# Fitting a minibinder to the surface of RidA

The binder covers a helix and a neighbouring loop on the enamine deaminase RidA from Pseudomonadota. The helix offers a hydrophobic patch bordered by charged side chains, and the loop presents adjacent tyrosines.

Target sequence: MDLTAYTGTDLRLPVHRGPHGPEAVGCGELVFSAGIYPGFDTGELPAECVVHEAYPYYSSAISLQTEWVLQRLDAALREVGSDLAHIAKAQVFLTDLSDFALFDAVWRKHFQTPPARSVVKASPLPVEGARIAIEVIALTA

Starting minibinder, 77 residues: GGKKMRYYIIVLLFIDKNGKRRYNLLALPYLSEEEAKNDAADYSALDPDNKYVVVSVEAESEEEAFKKASEKAKELL

Structure prediction before any mutation:
């Protein structure tokens, strides 16, 4: 077995890589994402993830955060030749499992052919107020 | 100008950390009452400490439907 083909010289990398490394990498026919959670790149929740009184359509924090994470994942996957539609496997981390139904409703809006999915409780995420992280394995498009 | 349709929206009713009754709407609207009620029952089975109730509204868009469903949900608190 020639392991040198997987030592990092064969990876497709995004043009922009923040201080936390690439958000996704391609390797042959597979693409692997980082764990994406709201504010992972700035240390603060994005403004889009904050529930306000003036936003009374009853979007919960988890619903806004799930939408944000999925949109960011799609962007990251596209930089390395994939997208949400090519996800084969997703690992979902929730800080509060009572959020499951609210999370799941957003999830189902985004996937016509749902990927294999695991959902588990995780310790607090590094950003205050973040309730979800998702990492995926996708096929190169 | 959308066509007026009947939407079914699942309302999550829960008690917050301060003991106050609260609600959230699940973001997925339904056009089928049966599908909404089946999913609400599944969510209830997975989360027995909270309540999942289906409300029905007529609206010309999903945004209007959620707004109207919110008003109905407040009556359930």
């Amino acid at each position: 077995m020639d392991l040198t083909a997987y030592t990092g010289t064969d990876l497709r990398l995004p043009v922009h890589r923040g201080p936390h490394g690439p958000e996704a990498v391609g390797c042959g026919e597979l693409v692997f994402s980082a764990g994406i959670y709201p504010g992972f790149d700035t240390g603060e929740l994005p403004a889009e993830c904050v529930v306000h009184e003036a936003y009374p359509y009853y979007s919960s924090a988890i619903s806004l955060q799930t939408e944000w994470v999925l949109q960011r994942l799609d962007a990251a996957l596209r930089e390395v030749g994939s997208d949400l539609a090519h996800i084969a496997k997703a690992q979902v981390f929730l800080t509060d499992l009572s959020d499951f139904a609210l999370f799941d409703a957003v999830w189902r809006k985004h996937f016509q052919t749902p990927p294999a999915r695991s959902v588990v409780k995780a310790s607090p995420l590094p950003v205050e107020g973040a309730r979800i992280a998702i990492e995926v394995i996708a096929l190169t498009a | 100008g959308g066509k007026k349709m009947r939407y079914y929206i699942i309302v999550l009713l829960f008690i917050d950390k301060n003991g106050k009754r609260r609600y959230n709407l699940l973001a997925l609207p339904y056009l089928s009452e049966e599908e909404a009620k089946n999913d609400a029952a599944d969510y209830s089975a997975l989360d027995p400490d909270n309540k999942y109730v289906v409300v029905s509204v007529e609206a010309e868009s999903e945004e209007e439907a959620f707004k109207k469903a919110s008003e109905k949900a407040k009556e359930l608190l």

On the target, the patch comprises Phe100, Ala101, Leu102 and Ala105, with Asp104, Arg108 and Lys109 alongside. The loop runs from Tyr57 to Ser60.

Each round mutates the working design, meaning the best binder so far. Residues below belong to the binder unless assigned to the target. All structures and outcomes are computed predictions, and none has been checked by experiment.

## Round 1

Q: Leu25 rests against target Tyr58, while Glu71 has no steady contact. Do Leu25Gln and Glu71Lys weaken or strengthen the predicted grip?

A: They weaken it greatly, leaving no reliable pose, so the starting design stays. Polar glutamine may suit the tyrosine ring poorly, though the charge reversal could also matter.

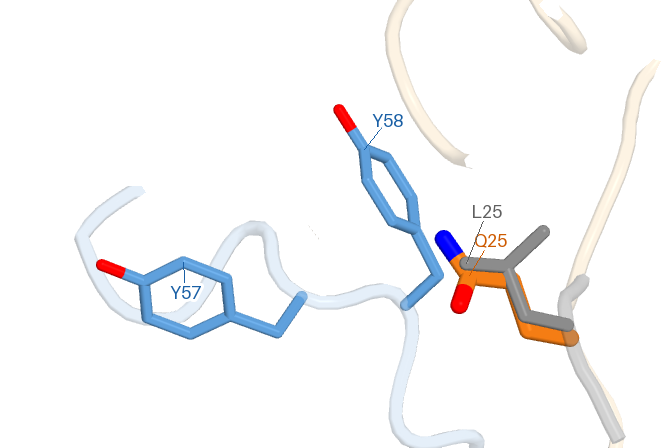
Leu25Gln overlaid on the earlier pose near target Tyr57 and Tyr58, with the old side chain gray, the new one orange and target residues blue. The close-ups each come from a single predicted structure, whose polar contacts are dashed; a bond that most other predictions lack is treated as absent in the text.

## Round 2

Q: Asn24 touches target Leu102. Tyr43 lies against target Phe100, Ala101 and Asp104, hydrogen-bonding to the last. Is the binder worse after Asn24Thr and Tyr43Ile?

A: Yes, it is predicted to bind far worse and cannot be placed with confidence. Isoleucine lacks both ring and hydroxyl, a plausible cause, although threonine may contribute.

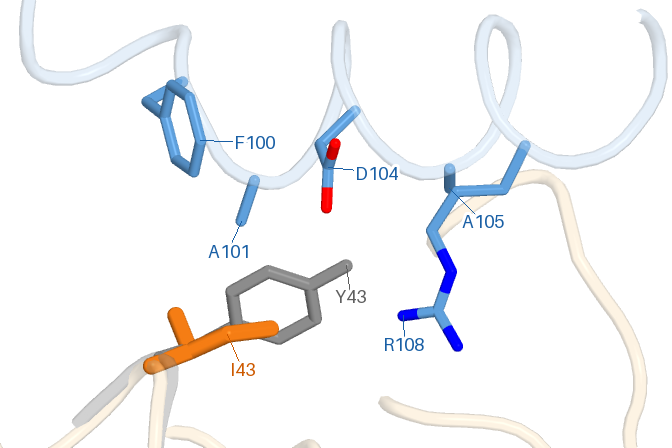
Tyr43Ile overlaid on the earlier pose near target Phe100, Ala101 and Asp104.

## Round 3

Q: Tyr43 hydrogen-bonds to target Asp104, and Ser70 grazes target Pro56. Is a variant with Tyr43Phe and Ser70Asp likely to gain or lose affinity?

A: It is likely to lose a great deal, and no dependable pose emerges. Removing the hydroxyl, adding a charge near the target loop, or both could be responsible.

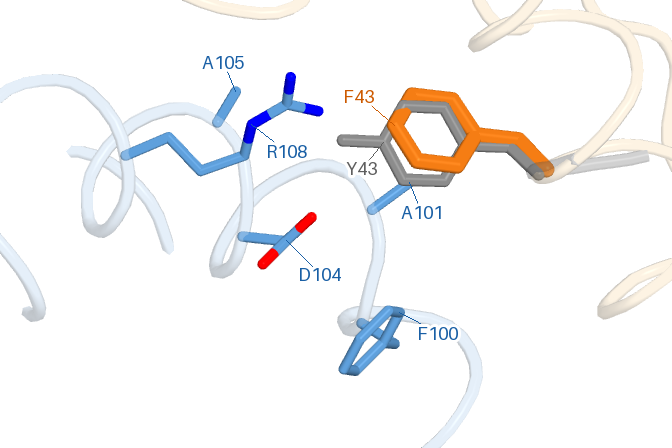
Tyr43Phe overlaid on the earlier pose near target Phe100, Ala101 and Asp104.

## Round 4

Q: Loop residue Leu26 covers target Ala101, Leu102 and Ala105, while Phe66 brushes target Tyr57 and Tyr58. With Leu26Val and Phe66Leu, does the binder hold on any differently?

A: Yes, it loses much of its predicted hold, and its placement becomes uncertain. Both side chains shrink, so either could leave a gap in the packing.

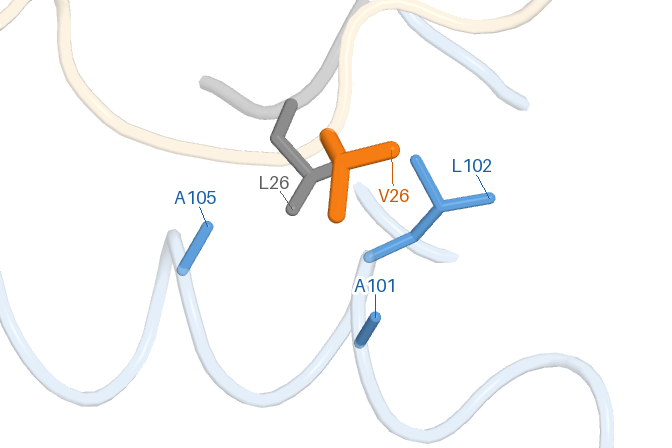
Leu26Val overlaid on the earlier pose near target Ala101, Leu102 and Ala105.

## Round 5

Q: Tyr43 bonds to target Asp104 and, like Tyr52 on the third strand, contacts target Ala101. If we make Tyr43Phe and Tyr52Arg, do we lose affinity?

A: Yes, predicted affinity falls sharply, with no trustworthy pose. The missing hydroxyl is again a suspect, but arginine also brings a charge beside the hydrophobic patch.

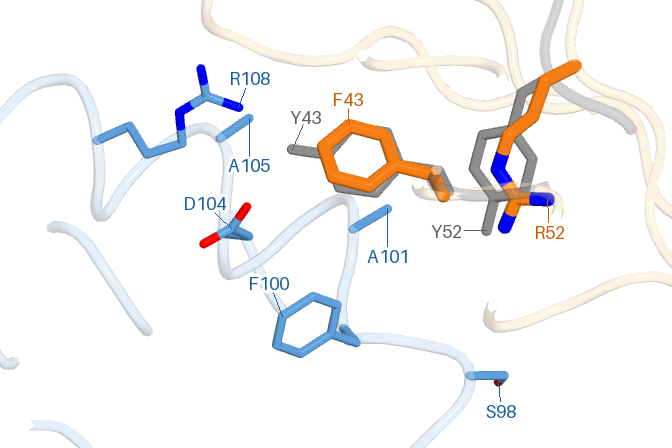
Tyr43Phe and Tyr52Arg overlaid on the earlier pose near target Phe100, Ala101 and Asp104.

## Round 6

Q: Tyr23 makes no lasting contact, and loop residue Asp47 just reaches target Ser98. Do Tyr23Leu and Asp47Gln weaken or strengthen the grip?

A: Neither; the predicted grip is essentially unchanged, and the starting design stays. Leu23 grazes target Tyr57, while Gln47 rests on target Ser98 and hydrogen-bonds to the backbone of target Leu97 and Ser98. Elsewhere, Asn24 meets target Ser60, Ser70 meets target Tyr57, and Asn50 bonds to the target's Ser98 backbone. The new hydrogen bonds may merely repay the cost of displacing water.

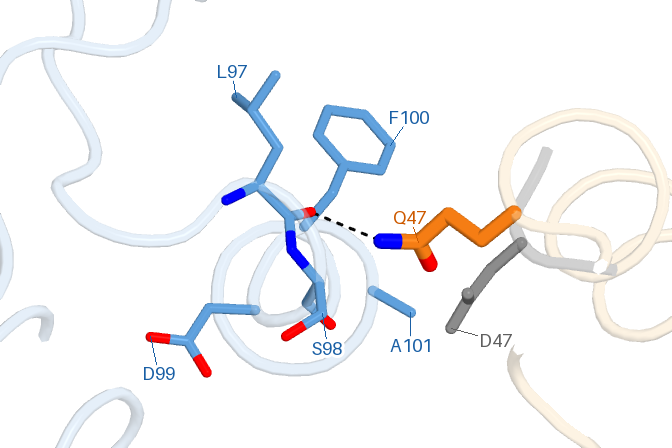
Asp47Gln beside target Leu97 and Ser98.

## Round 7

Q: Lys67, on the second helix, lies against target Tyr57. Is the binder worse after Lys67Arg?

A: No, it is predicted to bind better, and Lys67Arg enters the working design. Arg67 only skims target Tyr58, which does not explain the gain. Phe66 and Ser70 now sit against that tyrosine, so the helix may be better seated.

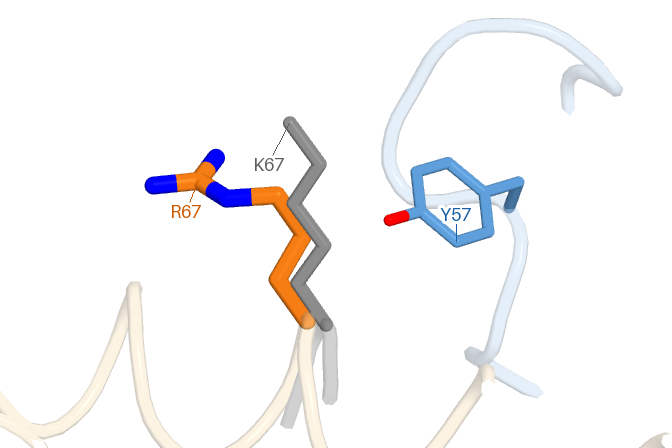
Lys67Arg beside target Tyr57.

## Round 8

Q: Leu12, on the first strand, presses against target Leu102. Is the Leu12Lys variant likely to gain or lose affinity?

A: It is likely to lose heavily and is set aside. The pose shifts, and Lys12 hydrogen-bonds to the backbone of target Ser98 without packing against target Leu102. Here the polar bond apparently cannot make up for the hydrophobic contact.

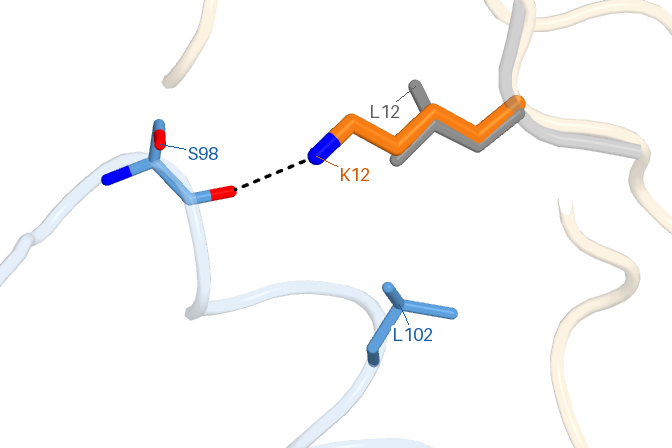
Leu12Lys beside target Ser98 and Leu102.

## Round 9

Q: Leu25, on the second strand, rests on target Tyr58, and their backbones share a hydrogen bond. If we swap in Leu25His, does the binder hold on any differently?

A: Yes, its modelled hold is far weaker. The binder shifts, His25 only brushes target Leu64, and Phe66 leaves target Tyr58. Leucine probably helps seat the target loop in a way the more polar histidine cannot.

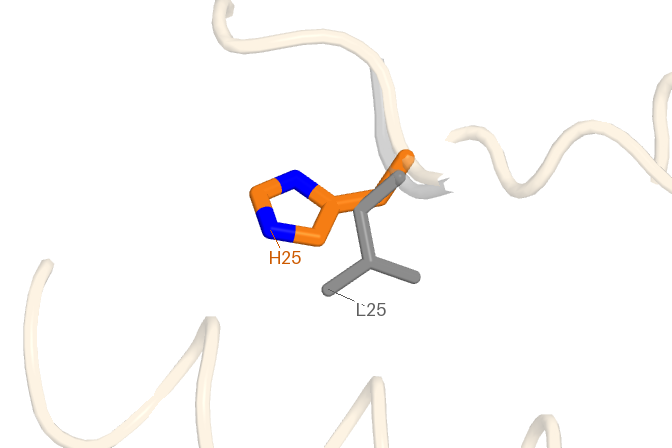
Leu25His, with the old binder overlaid on the new pose and no target residue close enough to draw.

## Round 10

Q: Leu25 holds target Tyr58, while loop residue Leu28 contacts target Ala105, Arg108 and Lys109. If we make Leu25Met and Leu28Ile, do we lose affinity?

A: Yes, computed affinity drops steeply. Met25 contacts target Tyr57 instead, losing the backbone bond, and Ile28 no longer reaches target Lys109. Tyr43 gains a hydrogen bond to target Arg108, without rescuing the design. Both replacements are hydrophobic, suggesting that shape matters at one or both positions.

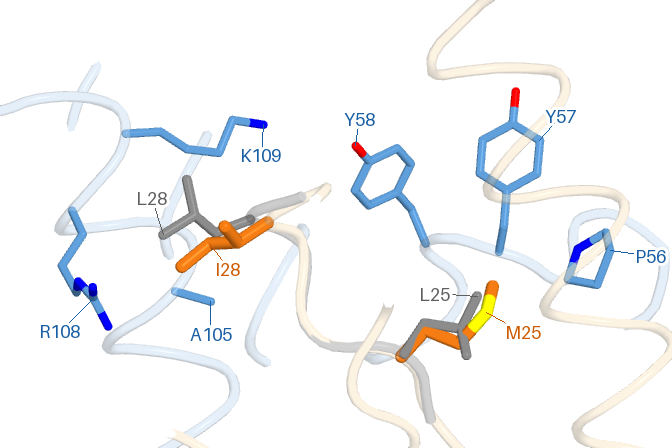
Leu25Met and Leu28Ile with target Tyr57, Tyr58, Ala105, Arg108 and Lys109.

## Round 11

Q: Phe66, on the second helix, leans on target Tyr58. Does Phe66Val weaken or strengthen the grip?

A: It weakens the predicted grip severely, leaving no convincing pose. Valine is probably too short to reach the tyrosine, and its branching suits a helix poorly.

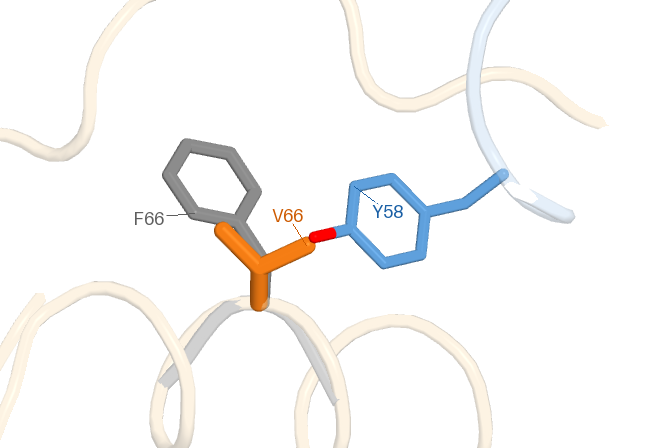
Phe66Val overlaid on the earlier pose near target Tyr58.

## Round 12

Q: Loop residue Ala27 lightly touches target Ala105, Val106 and Lys109. Is the binder worse after Ala27Pro?

A: Yes, it is predicted to bind worse. Pro27 settles on target Ala105 but loses the other light contacts. Proline restricts the backbone and may strain the loop carrying Leu26 and Leu28.

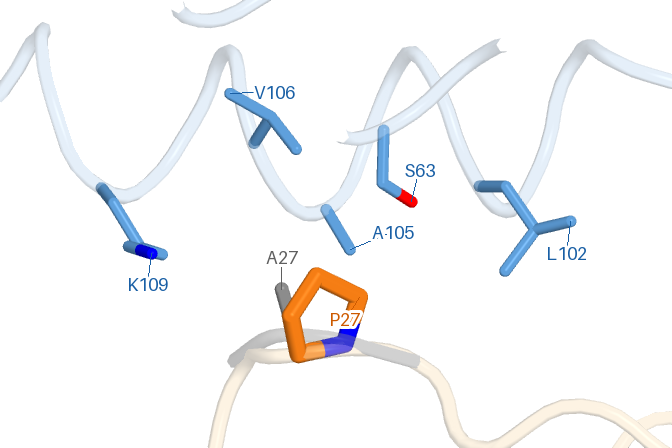
Ala27Pro beside target Ala105, Val106 and Lys109.

## Round 13

Q: Leu12 contacts target Leu102, and Ser70 contacts target Tyr58. Is a variant with Leu12Lys and Ser70Asn likely to gain or lose affinity?

A: It is likely to gain, and both mutations join Lys67Arg in the working design. Lys12 bonds to the backbone of target Ser98 while also lying against target Leu102. Asn70 only grazes target Tyr57 and Tyr58.

Ser70Asn is the sole difference from round 8, so it makes the lysine acceptable, perhaps by favoring a pose that engages both its amine and its hydrocarbon stem. Asn70's own light contacts do not show how.

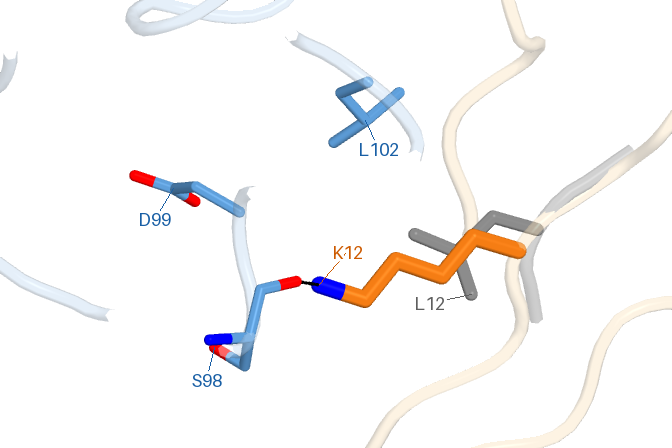
Leu12Lys beside target Ser98, Asp99 and Leu102.

## Round 14

Q: Asn24, on the second strand, fits against target Ser60 and Leu102. If we swap in Asn24Arg, does the binder hold on any differently?

A: Yes, much of the predicted hold goes, along with any reliable pose. Arginine is probably too bulky where the target's loop and helix meet, and burying its charge would be costly.

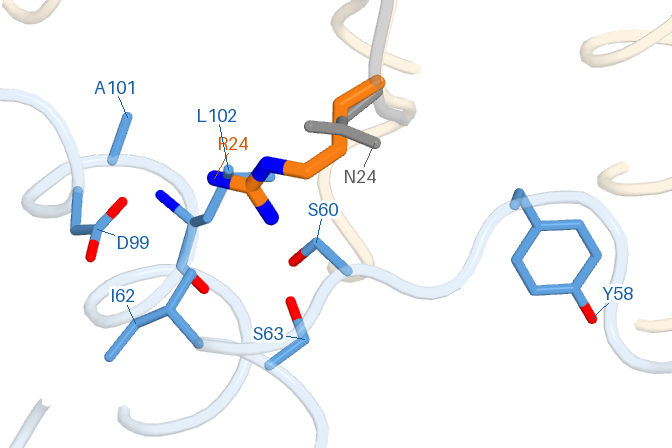
Asn24Arg overlaid on the earlier pose near target Tyr58, Ser60 and Leu102.

## Round 15

Q: Lys12 engages target Ser98 and Leu102, and Phe66 meets target Tyr58. If we make Lys12Ser and Phe66Tyr, do we lose affinity?

A: Yes, expected affinity falls a long way. Ser12 has no steady contact and Asn24 leaves target Ser60, while Tyr66 stays on target Tyr58. This points toward serine being too short, though the added hydroxyl on Tyr66 may also hurt.

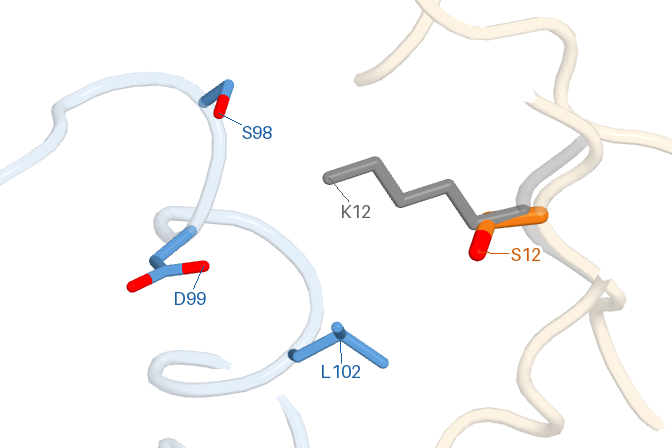
Lys12Ser beside target Ser98, Asp99 and Leu102.

## Round 16

Q: Leu26 nestles among target Ala101, Leu102 and Ala105. Does Leu26Met weaken or strengthen the grip?

A: It greatly weakens the modelled grip, and the binder has no clear placement. Methionine is hydrophobic but unbranched and more flexible, so this patch seems to need leucine's shape.

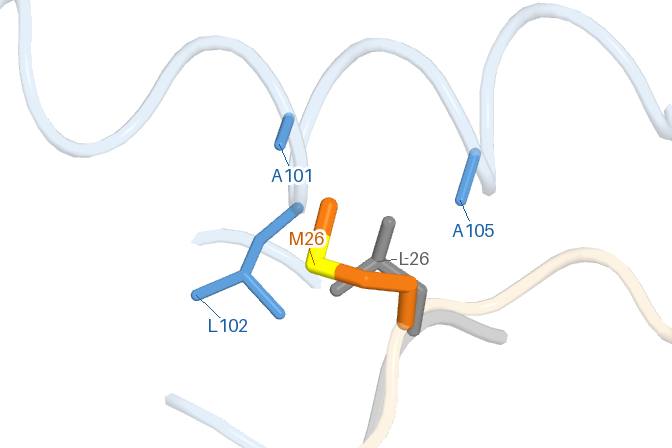
Leu26Met overlaid on the earlier pose near target Ala101, Leu102 and Ala105.

## Round 17

Q: Lys12 hydrogen-bonds to target Ser98, and Tyr43 to target Asp104. Is the binder worse than the working design after Lys12Ser and Tyr43Phe?

A: Yes, it is predicted to bind far worse, with no dependable pose. Both bonds are presumably lost, but neither mutation appears alone, so their effects cannot be separated.

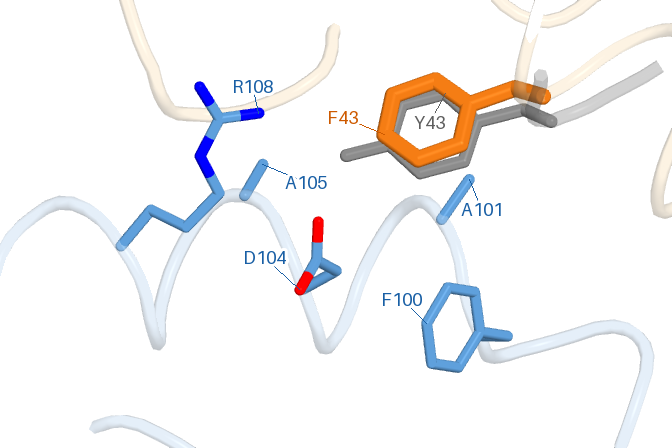
Tyr43Phe overlaid on the earlier pose near target Phe100, Ala101 and Asp104.

## Round 18

Q: Leu26 covers the target's hydrophobic patch, and Arg67 skims target Tyr58. Is a variant with Leu26Arg and Arg67Leu likely to gain or lose affinity?

A: It is likely to lose a great deal, and no pose is convincing. A charge forced into the patch is a plausible cause, though removing Arg67 may add to the loss.

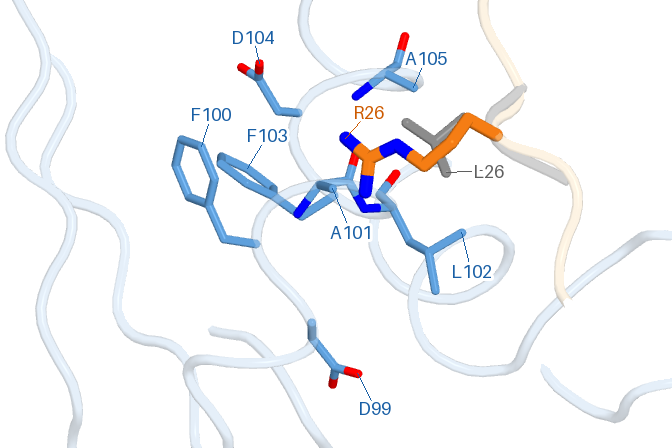
Leu26Arg overlaid on the earlier pose near target Ala101, Leu102 and Ala105.

## What this target wants from a binder

The best design carries Leu12Lys, Lys67Arg and Ser70Asn. It is predicted to bind better than the starting design, with a confidently modelled interface.

Final sequence: GGKKMRYYIIVKLFIDKNGKRRYNLLALPYLSEEEAKNDAADYSALDPDNKYVVVSVEAESEEEAFRKANEKAKELL

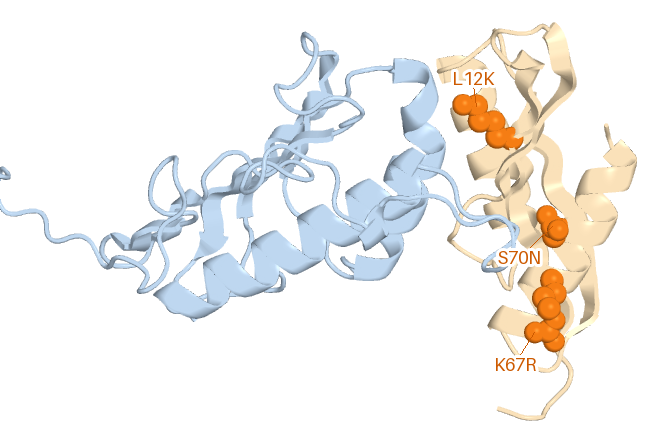
The final complex, with the target pale blue, the binder pale orange and side chains that differ from the start as orange spheres.

Along the target helix, the predictions favor closely fitted hydrophobic side chains. Leu26 covers target Ala101, Leu102 and Ala105, and even methionine substitutes poorly. Leu28 extends that cover to target Arg108 and Lys109. Tyr43 offers a ring to target Phe100 and Ala101 and a hydrogen bond to target Asp104. Every variant replacing it fares far worse, though each carries a second mutation.

Leu46 and Tyr52 add packing on target Phe100 and Ala101 respectively, Asp47 rests on target Ser98, and Asp39 forms a salt bridge with target Arg108. No round isolates their contributions.

At the target loop, the predictions favor leucine at binder position 25 and a large aromatic side chain at 66, both against target Tyr58, with arginine over lysine at 67. Compact Asn24 suits the junction of loop and helix. Lys12 can span target Ser98 and Leu102, but is favored here only alongside Asn70.

The predictions argue against arginine at binder positions 24 and 26, polar replacements for Leu25, a small side chain at 66 and proline at 27. They reward fit more than extra contacts, and a mutation's value can depend on what accompanies it.